# Reshaping a nanobody against tubulin-specific chaperone A

The target is tubulin-specific chaperone A from the yeast family Debaryomycetaceae: MGPSPLQIKVNALKRLIKEEKLSKQEVAEQEQHINQMKANNADEYELKKQIQVLEESQRMVPEVTKKVAEYRQALKEFLDSYKGDEDVTEAKELL

The starting binder is a nanobody (VHH) of 113 residues: DVQLQASGGGSVQAGGSLRLSCVASQNISDFDSMGWYRQVPGSQRERVALILGDLALYAGSVEGRFTISRDNAKNSIYLQMNNLKPEDSAVYYCRAAKREIYWGQGTQVTVSS

The predicted pose of the binder on its target:
């Protein structure tokens, strides 16, 4: 028996929230790495490459955050009309 | 412990295509996300593509050219890379996230002009 419609939505949102956290952590780690490179007078070519990596990571964060918001809203709408007997505690905690 | 085995790298002319594969030692439906990162010497790994359930996300530099996919029956994810460019040259790593983040061994992709 596959997951219920409620469980599908809860699991999808949990995955996105976790990925949002990981994406923000990647940006923070890359910022720290760049600061260390600058403090160590890193080669300008190497610094430029790392800045390009940071910029790509930074662009990804708002895309994930937007998806989190979309899926959170979808879960909220699902719960507003939900008539089943499954435990909704975890779903409500994600809102 | 989770093992990820990446393969499918190689050398190709600009404009060409490659398909990367990553096989996991356990059921990939158990992971929260899987994806592909790439790394050039002197830089940290950068995210290329990510798959979360049925949702795929891409770095802007590869959007429209790369496609990530999943085959649960084979415990595998794939990266179809089309219209390859010299700047796509890198070591490509498979990543899976559960409680921990797991990395595969890299597979080299080299695109010559």
């Amino acid at each position: 028996m596959g997951p219920s419609p409620l469980q599908i939505k809860v699991n999808a949102l949990k995955r996105l929230i976790k990925e949002e956290k990981l994406s923000k952590q990647e940006v923070a780690e890359q910022e720290q790495h760049i600061n260390q490179m600058k403090a160590n007078n890193a080669d300008e070519y190497e610094l430029k490459k790392q800045i390009q990596v940071l910029e790509e990571s930074q662009r990804m964060v708002p895309e994930v955050t937007k998806k989190v918001a979309e899926y959170r809203q979808a879960l909220k709408e699902f719960l507003d009309s939900y008539k089943g007997d499954e435990d909704v505690t975890e779903a409500k905690e994600l809102l | 412990d989770v093992q990820l085995q990446a393969s499918g790298g190689g050398s190709v002319q600009a404009g060409g295509s490659l398909r990367l594969s990553c096989v996991a030692s356990q059921n990939i439906s158990d992971f929260d996300s899987m994806g592909w990162y790439r790394q050039v010497p002197g830089s940290q790994r950068e995210r290329v593509a990510l798959i979360l359930g049925d949702l795929a996300l891409y770095a802007g530099s590869v959007e429209g050219r790369f496609t990530i996919s999943r085959d649960n029956a084979k415990n595998s994810i794939y990266l179809q890379m089309n219209n390859l460019k010299p700047e796509d040259s890198a070591v490509y790593y498979c990543r899976a996230a559960k409680r921990e983040i797991y990395w595969g061994q890299g597979t080299q992709v080299t695109v010559s002009s």

The site is a helical surface where charged residues, including the target's Arg15, Lys18, Glu19 and Glu26, lie among nonpolar ones such as Leu16, Leu22 and Met60. The nanobody meets it with its three CDR loops and part of its framework. Residues are numbered sequentially along each chain, without an antibody numbering scheme.

Every structure and binding change here is computed from modelled interfaces, and none is measured. Each step makes one or two swaps in the parent, meaning the best binder so far.

## Step 1: p.Asp32Glu and p.Lys98Pro

Swapped into the parent, p.Asp32Glu and p.Lys98Pro impair predicted binding. In CDR1, Asp32 forms a salt bridge with the target's Lys18. Glutamate keeps the charge but is one carbon longer, and it rests against target Arg15 with no bridge. In CDR3, proline preserves the backbone hydrogen bond from position 98 to target Lys18. The lost ion pair is a plausible cost, though proline also constrains the loop. The parent stays.

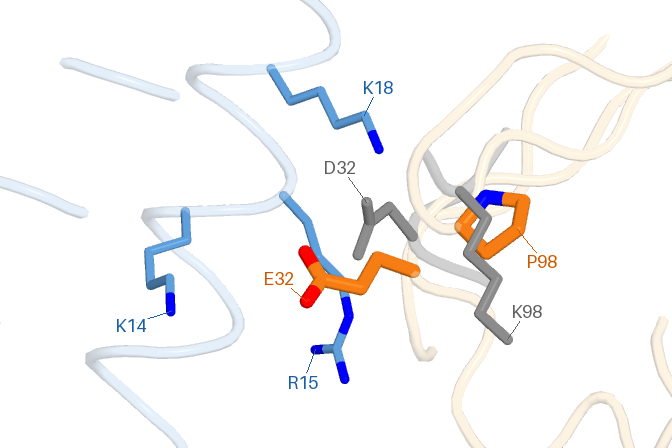
The p.Asp32Glu and p.Lys98Pro swaps near target Lys14, Arg15 and Lys18, with old side chains in gray, new ones in orange and target residues in blue. The close-ups each come from a single predicted structure, whose polar contacts are dashed; the text counts only contacts that most of the models share.

## Step 2: p.Leu50Asp and p.Arg99Pro

The variant with p.Leu50Asp and p.Arg99Pro is predicted to underperform the parent by a wide margin. Leu50 in CDR2 lies against the target's Glu19, while Arg99 in CDR3 only grazes target Lys18. The variant cannot be placed reliably, so its contacts are unknown. Aspartate beside Glu19 would bring two negative charges together, but proline could also distort CDR3. Neither swap is kept.

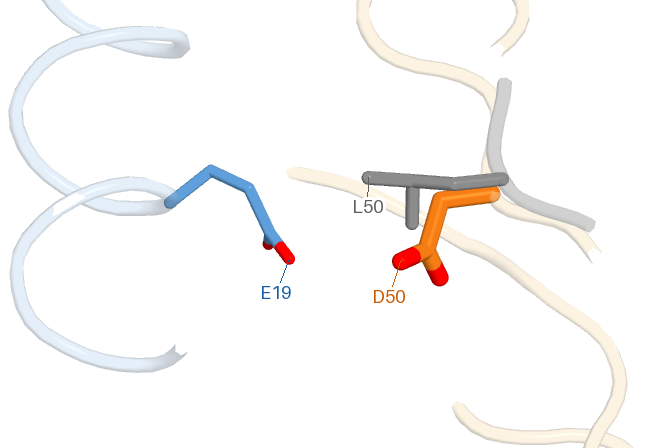
The p.Leu50Asp swap beside target Glu19.

## Step 3: p.Ser33Ile and p.Arg95Leu

After p.Ser33Ile and p.Arg95Leu, the binder is expected to hold the target more loosely than the parent does. Ser33 in CDR1 hydrogen-bonds to target Glu19, and Arg95 in CDR3 forms salt bridges with target Glu19 and Glu26. Neither hydrocarbon replacement can do this. The nanobody adopts a different pose, with Ile33 against the target's Ile8, Lys9 and Ala12, and Leu95 against Ile8. This suggests that the polar contacts help fix the original orientation, which the unchanged parent retains.

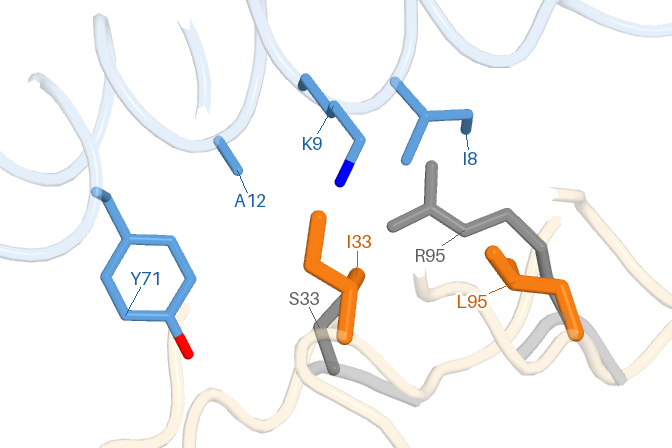
The p.Ser33Ile and p.Arg95Leu swaps with target Ile8, Lys9, Ala12 and Tyr71, the old binder laid onto the new pose.

## Step 4: p.Asp32Ser and p.Arg95Glu

As for p.Asp32Ser and p.Arg95Glu, the binder ends up binding far worse in the model, with no trustworthy pose. Serine removes the charge that pairs with target Lys18. Glutamate reverses the charge facing target Glu19 and Glu26, probably turning attraction into repulsion. Either could contribute, and both are dropped.

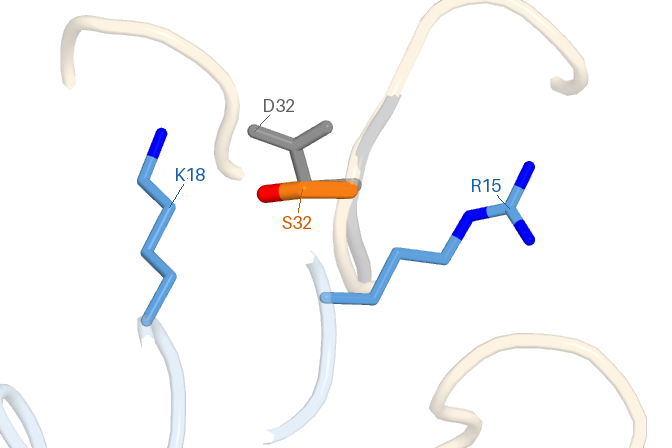
The p.Asp32Ser swap near target Arg15 and Lys18, with the variant laid onto the parent's pose.

## Step 5: p.Arg95Lys and p.Lys98Thr

Introduced together, p.Arg95Lys and p.Lys98Thr weaken predicted binding. Lys95 is still positive, yet it only brushes target Glu19 and makes neither of arginine's salt bridges. Thr98 retains the backbone hydrogen bond to target Lys18. Charge alone may therefore be insufficient at position 95: arginine's longer, forked side chain can span carboxylates that lysine misses. A cost from threonine cannot be excluded, and the parent stands.

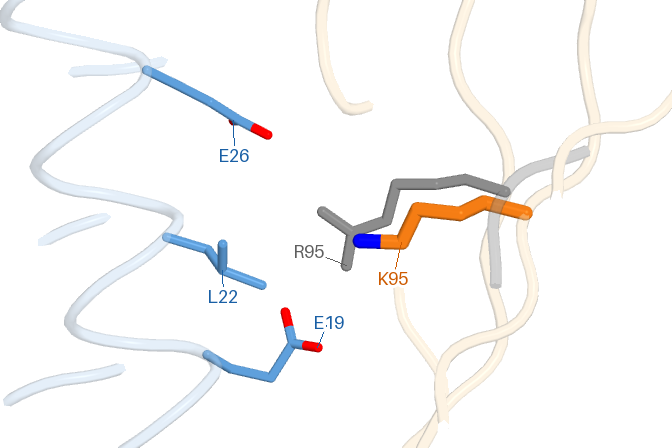
The p.Arg95Lys swap near target Glu19, Leu22 and Glu26.

## Step 6: p.Leu57Phe

The p.Leu57Phe variant's computed binding outperforms the parent's. Leu57 in CDR2 makes only glancing contact with target Met60 and Val64. Phenylalanine settles against both and also reaches target Leu16, Glu63 and Lys67. Its broad ring appears to cover a nonpolar patch that leucine leaves underused, with the charged residues likely offering their hydrocarbon stems.

Elsewhere, binder Leu55 gains contact with target Tyr71, and binder Asp32 with target Arg15. The binder's Glu46 also comes near the like-charged target Glu56, a potential drawback. This variant becomes the parent.

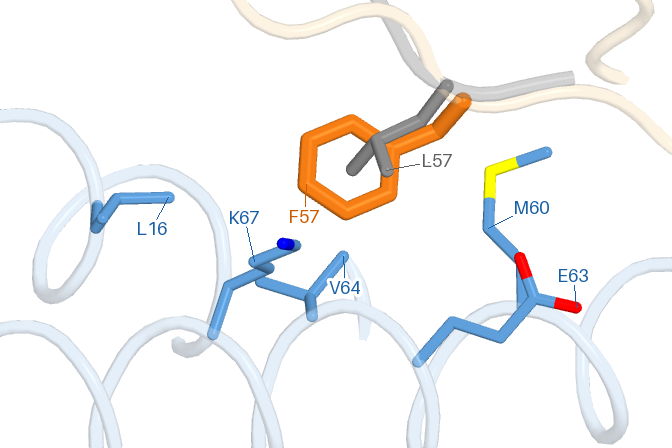
The p.Leu57Phe swap among target Leu16, Met60, Glu63, Val64 and Lys67.

## Step 7: p.Asp32Gln and p.Leu50His

With p.Asp32Gln and p.Leu50His, the modelled hold on the target is much looser than the parent's, and the pose is uncertain. The parent's Asp32 now bridges both target Arg15 and Lys18, which neutral glutamine cannot do. Histidine puts a polar ring where leucine fits against target Glu19. Lost charge pairing and a poor fit are both possible causes, and the pair is discarded.

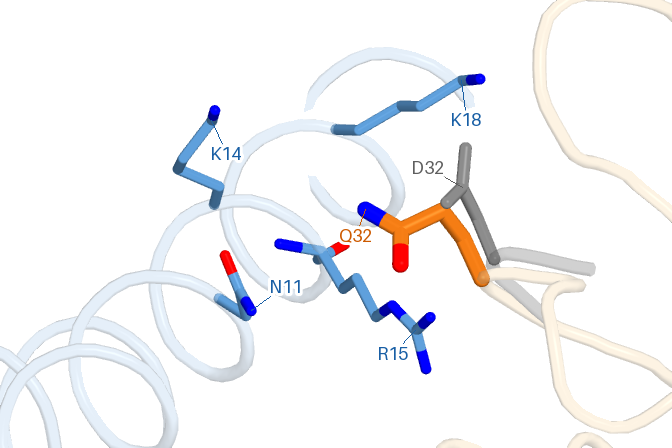
The p.Asp32Gln swap near target Asn11, Lys14, Arg15 and Lys18, with the variant laid onto the parent's pose.

## Step 8: p.Phe31Pro

With p.Phe31Pro, the binder is predicted to bind about as well as before. Both residues at this CDR1 position only skim target Arg15, so the aromatic ring seems to add little to the interface. The neighbouring binder Asp30 gains a salt bridge to Arg15, without a clear net benefit. The parent keeps Phe31.

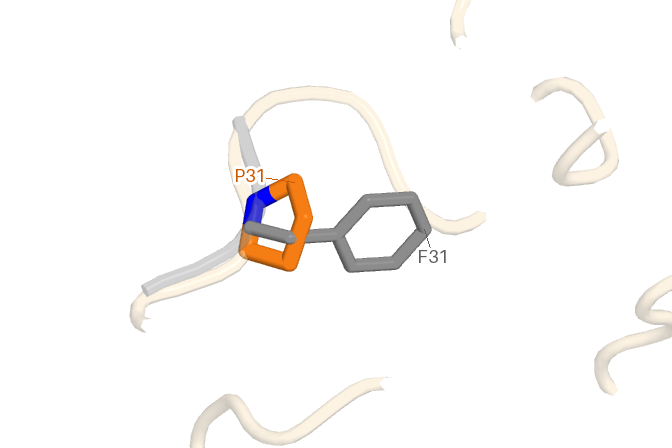
The p.Phe31Pro swap, with no target residue close enough to draw.

## Step 9: p.Leu50Tyr and p.Leu55Glu

Swapped into the parent, p.Leu50Tyr and p.Leu55Glu severely impair computed binding, leaving no dependable pose. Tyrosine may be too bulky beside target Glu19. Leu55 in CDR2 lies against target Leu16, Lys67 and Tyr71, where glutamate could pair with the lysine but would put a charge on a largely nonpolar surface. The two effects cannot be separated, and both leucines remain.

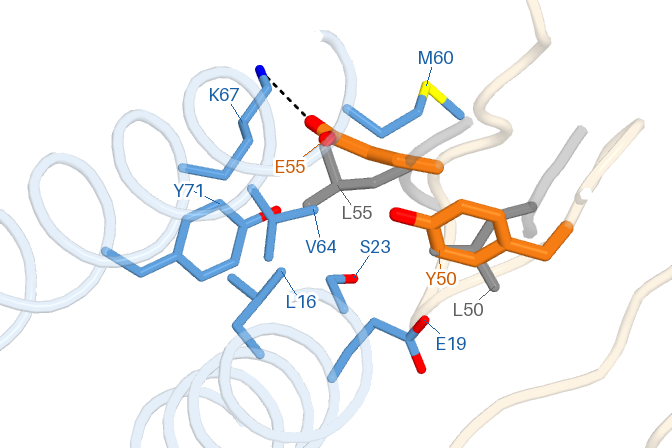
The p.Leu55Glu and p.Leu50Tyr swaps with target Leu16, Glu19, Ser23, Met60, Val64, Lys67 and Tyr71.

## Step 10: p.Ala97Leu

The p.Ala97Leu variant surpasses the parent in predicted binding. Alanine's methyl group in CDR3 scarcely reaches target Leu22, whereas leucine nestles against both Leu22 and Lys18. Binder Asp32 loses its close packing with Lys18, but the added nonpolar contact seems to outweigh that. Leu97 joins Phe57 in the new parent.

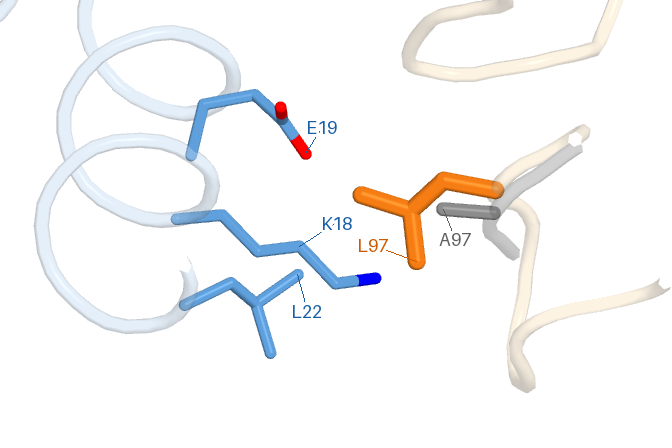
The p.Ala97Leu swap near target Lys18, Glu19 and Leu22.

## Step 11: p.Ser29Phe and p.Leu50Ile

After p.Ser29Phe and p.Leu50Ile, the binder is expected to hold on about as tightly as the parent does. In CDR1, Phe29 only grazes target Arg15, as serine does, so its extra bulk finds little use. Ile50 preserves leucine's contact with target Glu19, suggesting that an aliphatic residue of the same size fits here. Framework Arg47 loses its hydrogen bond to target Ser23. The parent is unchanged.

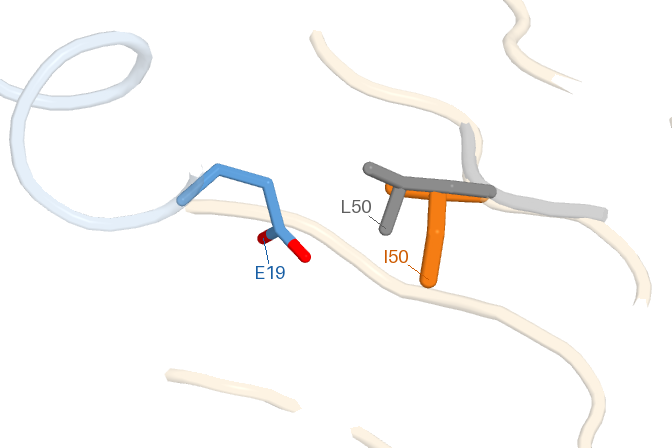
The p.Leu50Ile swap beside target Glu19.

## Step 12: p.Ile101Val

As for p.Ile101Val, modelled binding ends up about where it was. Ile101 in CDR3 rests against target Leu22, and valine, one carbon smaller, hardly reaches it. That contact apparently contributes little. Ile101 stays.

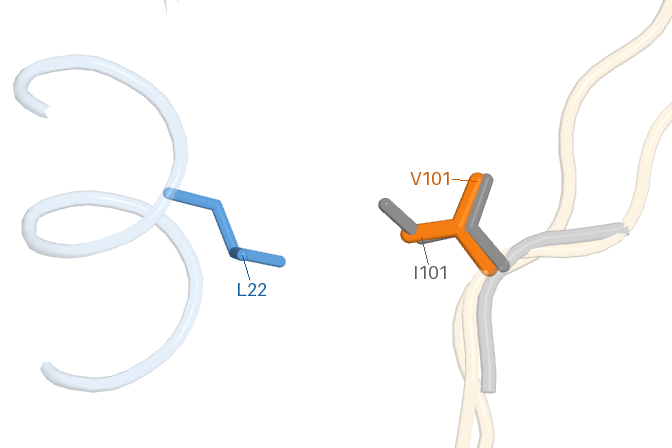
The p.Ile101Val swap beside target Leu22.

## Step 13: p.Phe31Ile and p.Leu50Ile

Placed in the parent, p.Phe31Ile and p.Leu50Ile boost predicted binding. Phe31 has a backbone hydrogen bond to target Arg15 in this parent, while Ile31 makes only slight contact. Ile50 again lies against target Glu19, and binder Arg47 again loses its bond to target Ser23. Binder Asp32 regains its packing with target Lys18.

These contacts do not clearly explain the gain. Comparison with step 11 hints at a role for Ile31, but neither swap is tested alone. Both pass into the new parent.

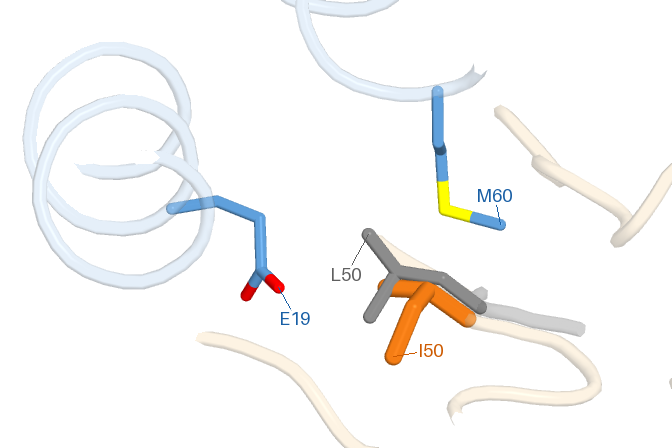
The p.Leu50Ile swap near target Glu19 and Met60.

## Step 14: p.Arg99Ser

The p.Arg99Ser variant's computed binding parallels the parent's. Neither residue makes a lasting contact with the target, so this CDR3 charge appears dispensable, although framework Gln44 loses a backbone hydrogen bond to target Gln50. The result hints that step 2 suffers from something other than the loss of arginine's side chain. The swap is not kept.

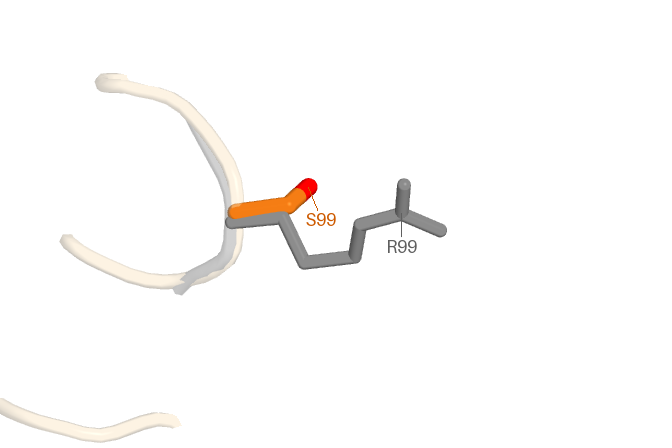
The p.Arg99Ser swap, with no target residue near enough to draw.

## Step 15: p.Leu52Gly and p.Lys98Gly

After p.Leu52Gly and p.Lys98Gly, the binder's predicted grip is far looser than the parent's. Leu52 in CDR2 sits against target Arg15, Leu16 and Glu19, whereas glycine keeps only a faint contact with Arg15. Gly98 loses the backbone hydrogen bond to target Lys18. Binder Ser29 and Asp32 also lose their hydrogen bond and salt bridge, respectively, to Arg15. An emptied space and more flexible loops could both be responsible. The parent stands.

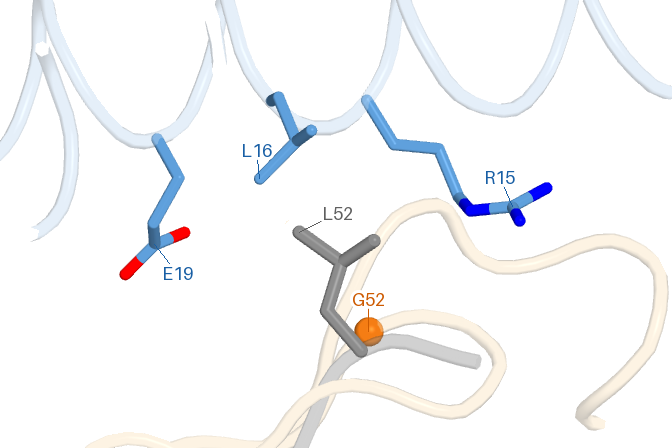
The p.Leu52Gly swap near target Arg15, Leu16 and Glu19.

## Step 16: p.Tyr58Phe

With p.Tyr58Phe, the binder is modelled to bind much as before. Tyr58 in CDR2 has a backbone hydrogen bond to target Arg59, while Phe58 just brushes target Met60. Neither that bond nor the tyrosine hydroxyl seems decisive. Tyr58 is retained.

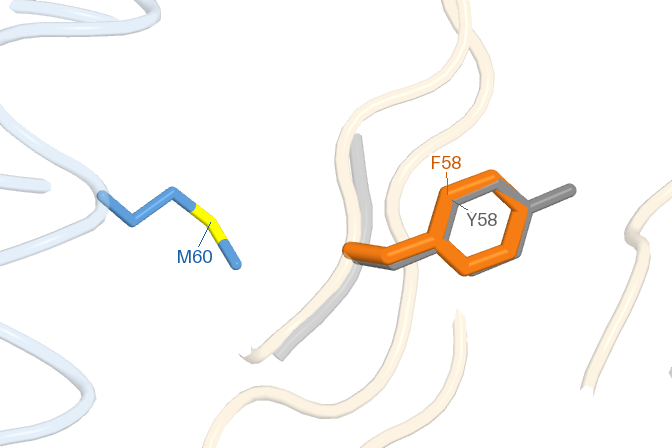
The p.Tyr58Phe swap near target Met60.

## Step 17: p.Ser33His and p.Phe57Glu

Swapped into the parent, p.Ser33His and p.Phe57Glu sharply reduce predicted binding, and no reliable pose emerges. Histidine may crowd the spot where the small Ser33 hydrogen-bonds to target Glu19. Glutamate removes the ring covering target Leu16, Met60 and Val64 and would bring a negative charge near target Glu63. Either could be costly, and neither is carried forward.

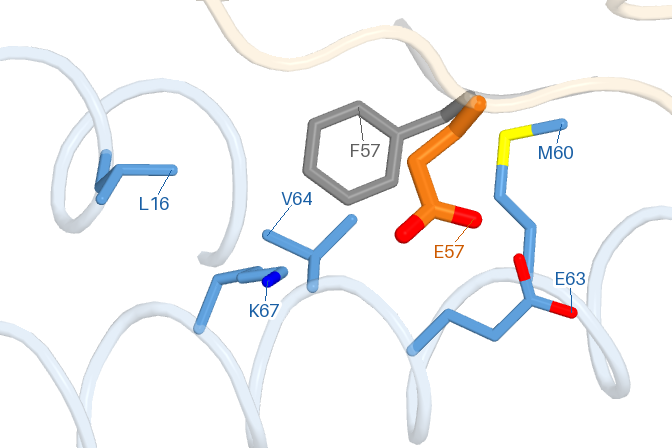
The p.Phe57Glu swap among target Leu16, Met60, Glu63, Val64 and Lys67, with the variant laid onto the parent's pose.

## Step 18: p.Leu52Val and p.Leu55Val

The variant with p.Leu52Val and p.Leu55Val is predicted to outperform the parent. Val52 keeps leucine's contacts with target Arg15, Leu16 and Glu19. Val55 stays against target Lys67 and Tyr71 but no longer reaches Leu16. With no new contact at either position, the reason is unclear. Valine's compact, beta-branched shape may seat CDR2 more comfortably. Both swaps are kept.

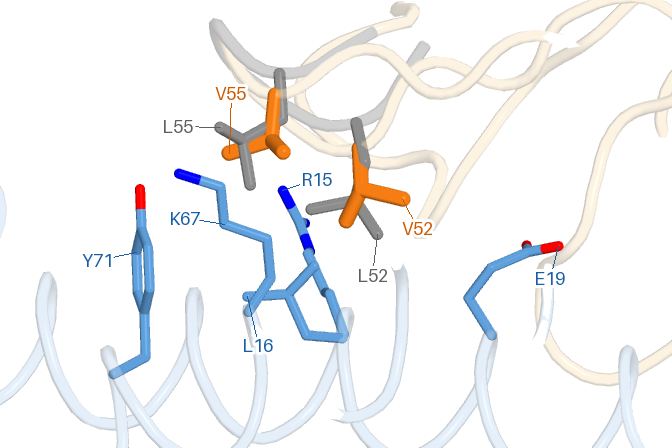
The p.Leu52Val and p.Leu55Val swaps near target Arg15, Leu16, Glu19, Lys67 and Tyr71.

## The resulting nanobody

The best design overall comes from step 18: DVQLQASGGGSVQAGGSLRLSCVASQNISDIDSMGWYRQVPGSQRERVAIIVGDVAFYAGSVEGRFTISRDNAKNSIYLQMNNLKPEDSAVYYCRALKREIYWGQGTQVTVSS

It carries p.Phe31Ile, p.Leu50Ile, p.Leu52Val, p.Leu55Val, p.Leu57Phe and p.Ala97Leu. Its interface is modelled with confidence, and it is predicted to bind far better than the starting nanobody.

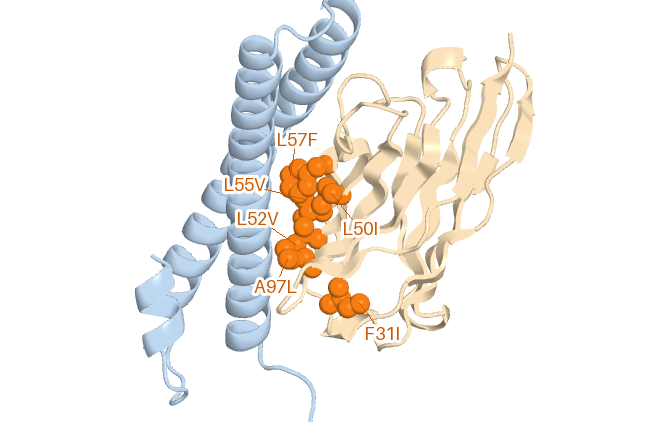
The whole final complex, with the target in pale blue, the binder in pale orange and side chains that differ from the start as orange spheres.

## What this target wants from a binder

The predictions favor preserving a polar core. Binder Asp32 pairs with target Arg15 and Lys18, while binder Ser33 and Arg95 engage target Glu19. Every variant altering one of these three fares worse, though each also carries a second swap. Framework Tyr37 and Arg47, never varied, contact target Glu26, and Arg47 also bridges to Glu19.

Around that core, the predictions favor nonpolar side chains of suitable size. The clearest evidence is for Phe57 over the target's Leu16, Met60 and Val64, and for Leu97 against the target's Lys18 and Leu22. Binder position 50 accepts leucine or isoleucine, and valines at 52 and 55 do well together. Binder positions 29, 31, 58, 99 and 101 tolerate the conservative or peripheral changes of steps 8 and 11 to 14 and 16.

The changes to avoid, all inferred from paired swaps, are acids at binder positions 50, 55, 57 or 95, rings at 33 or 50, and glycines at 52 and 98. The model prefers a binder that keeps its charge pairs in place and fits the neighbouring nonpolar surface closely.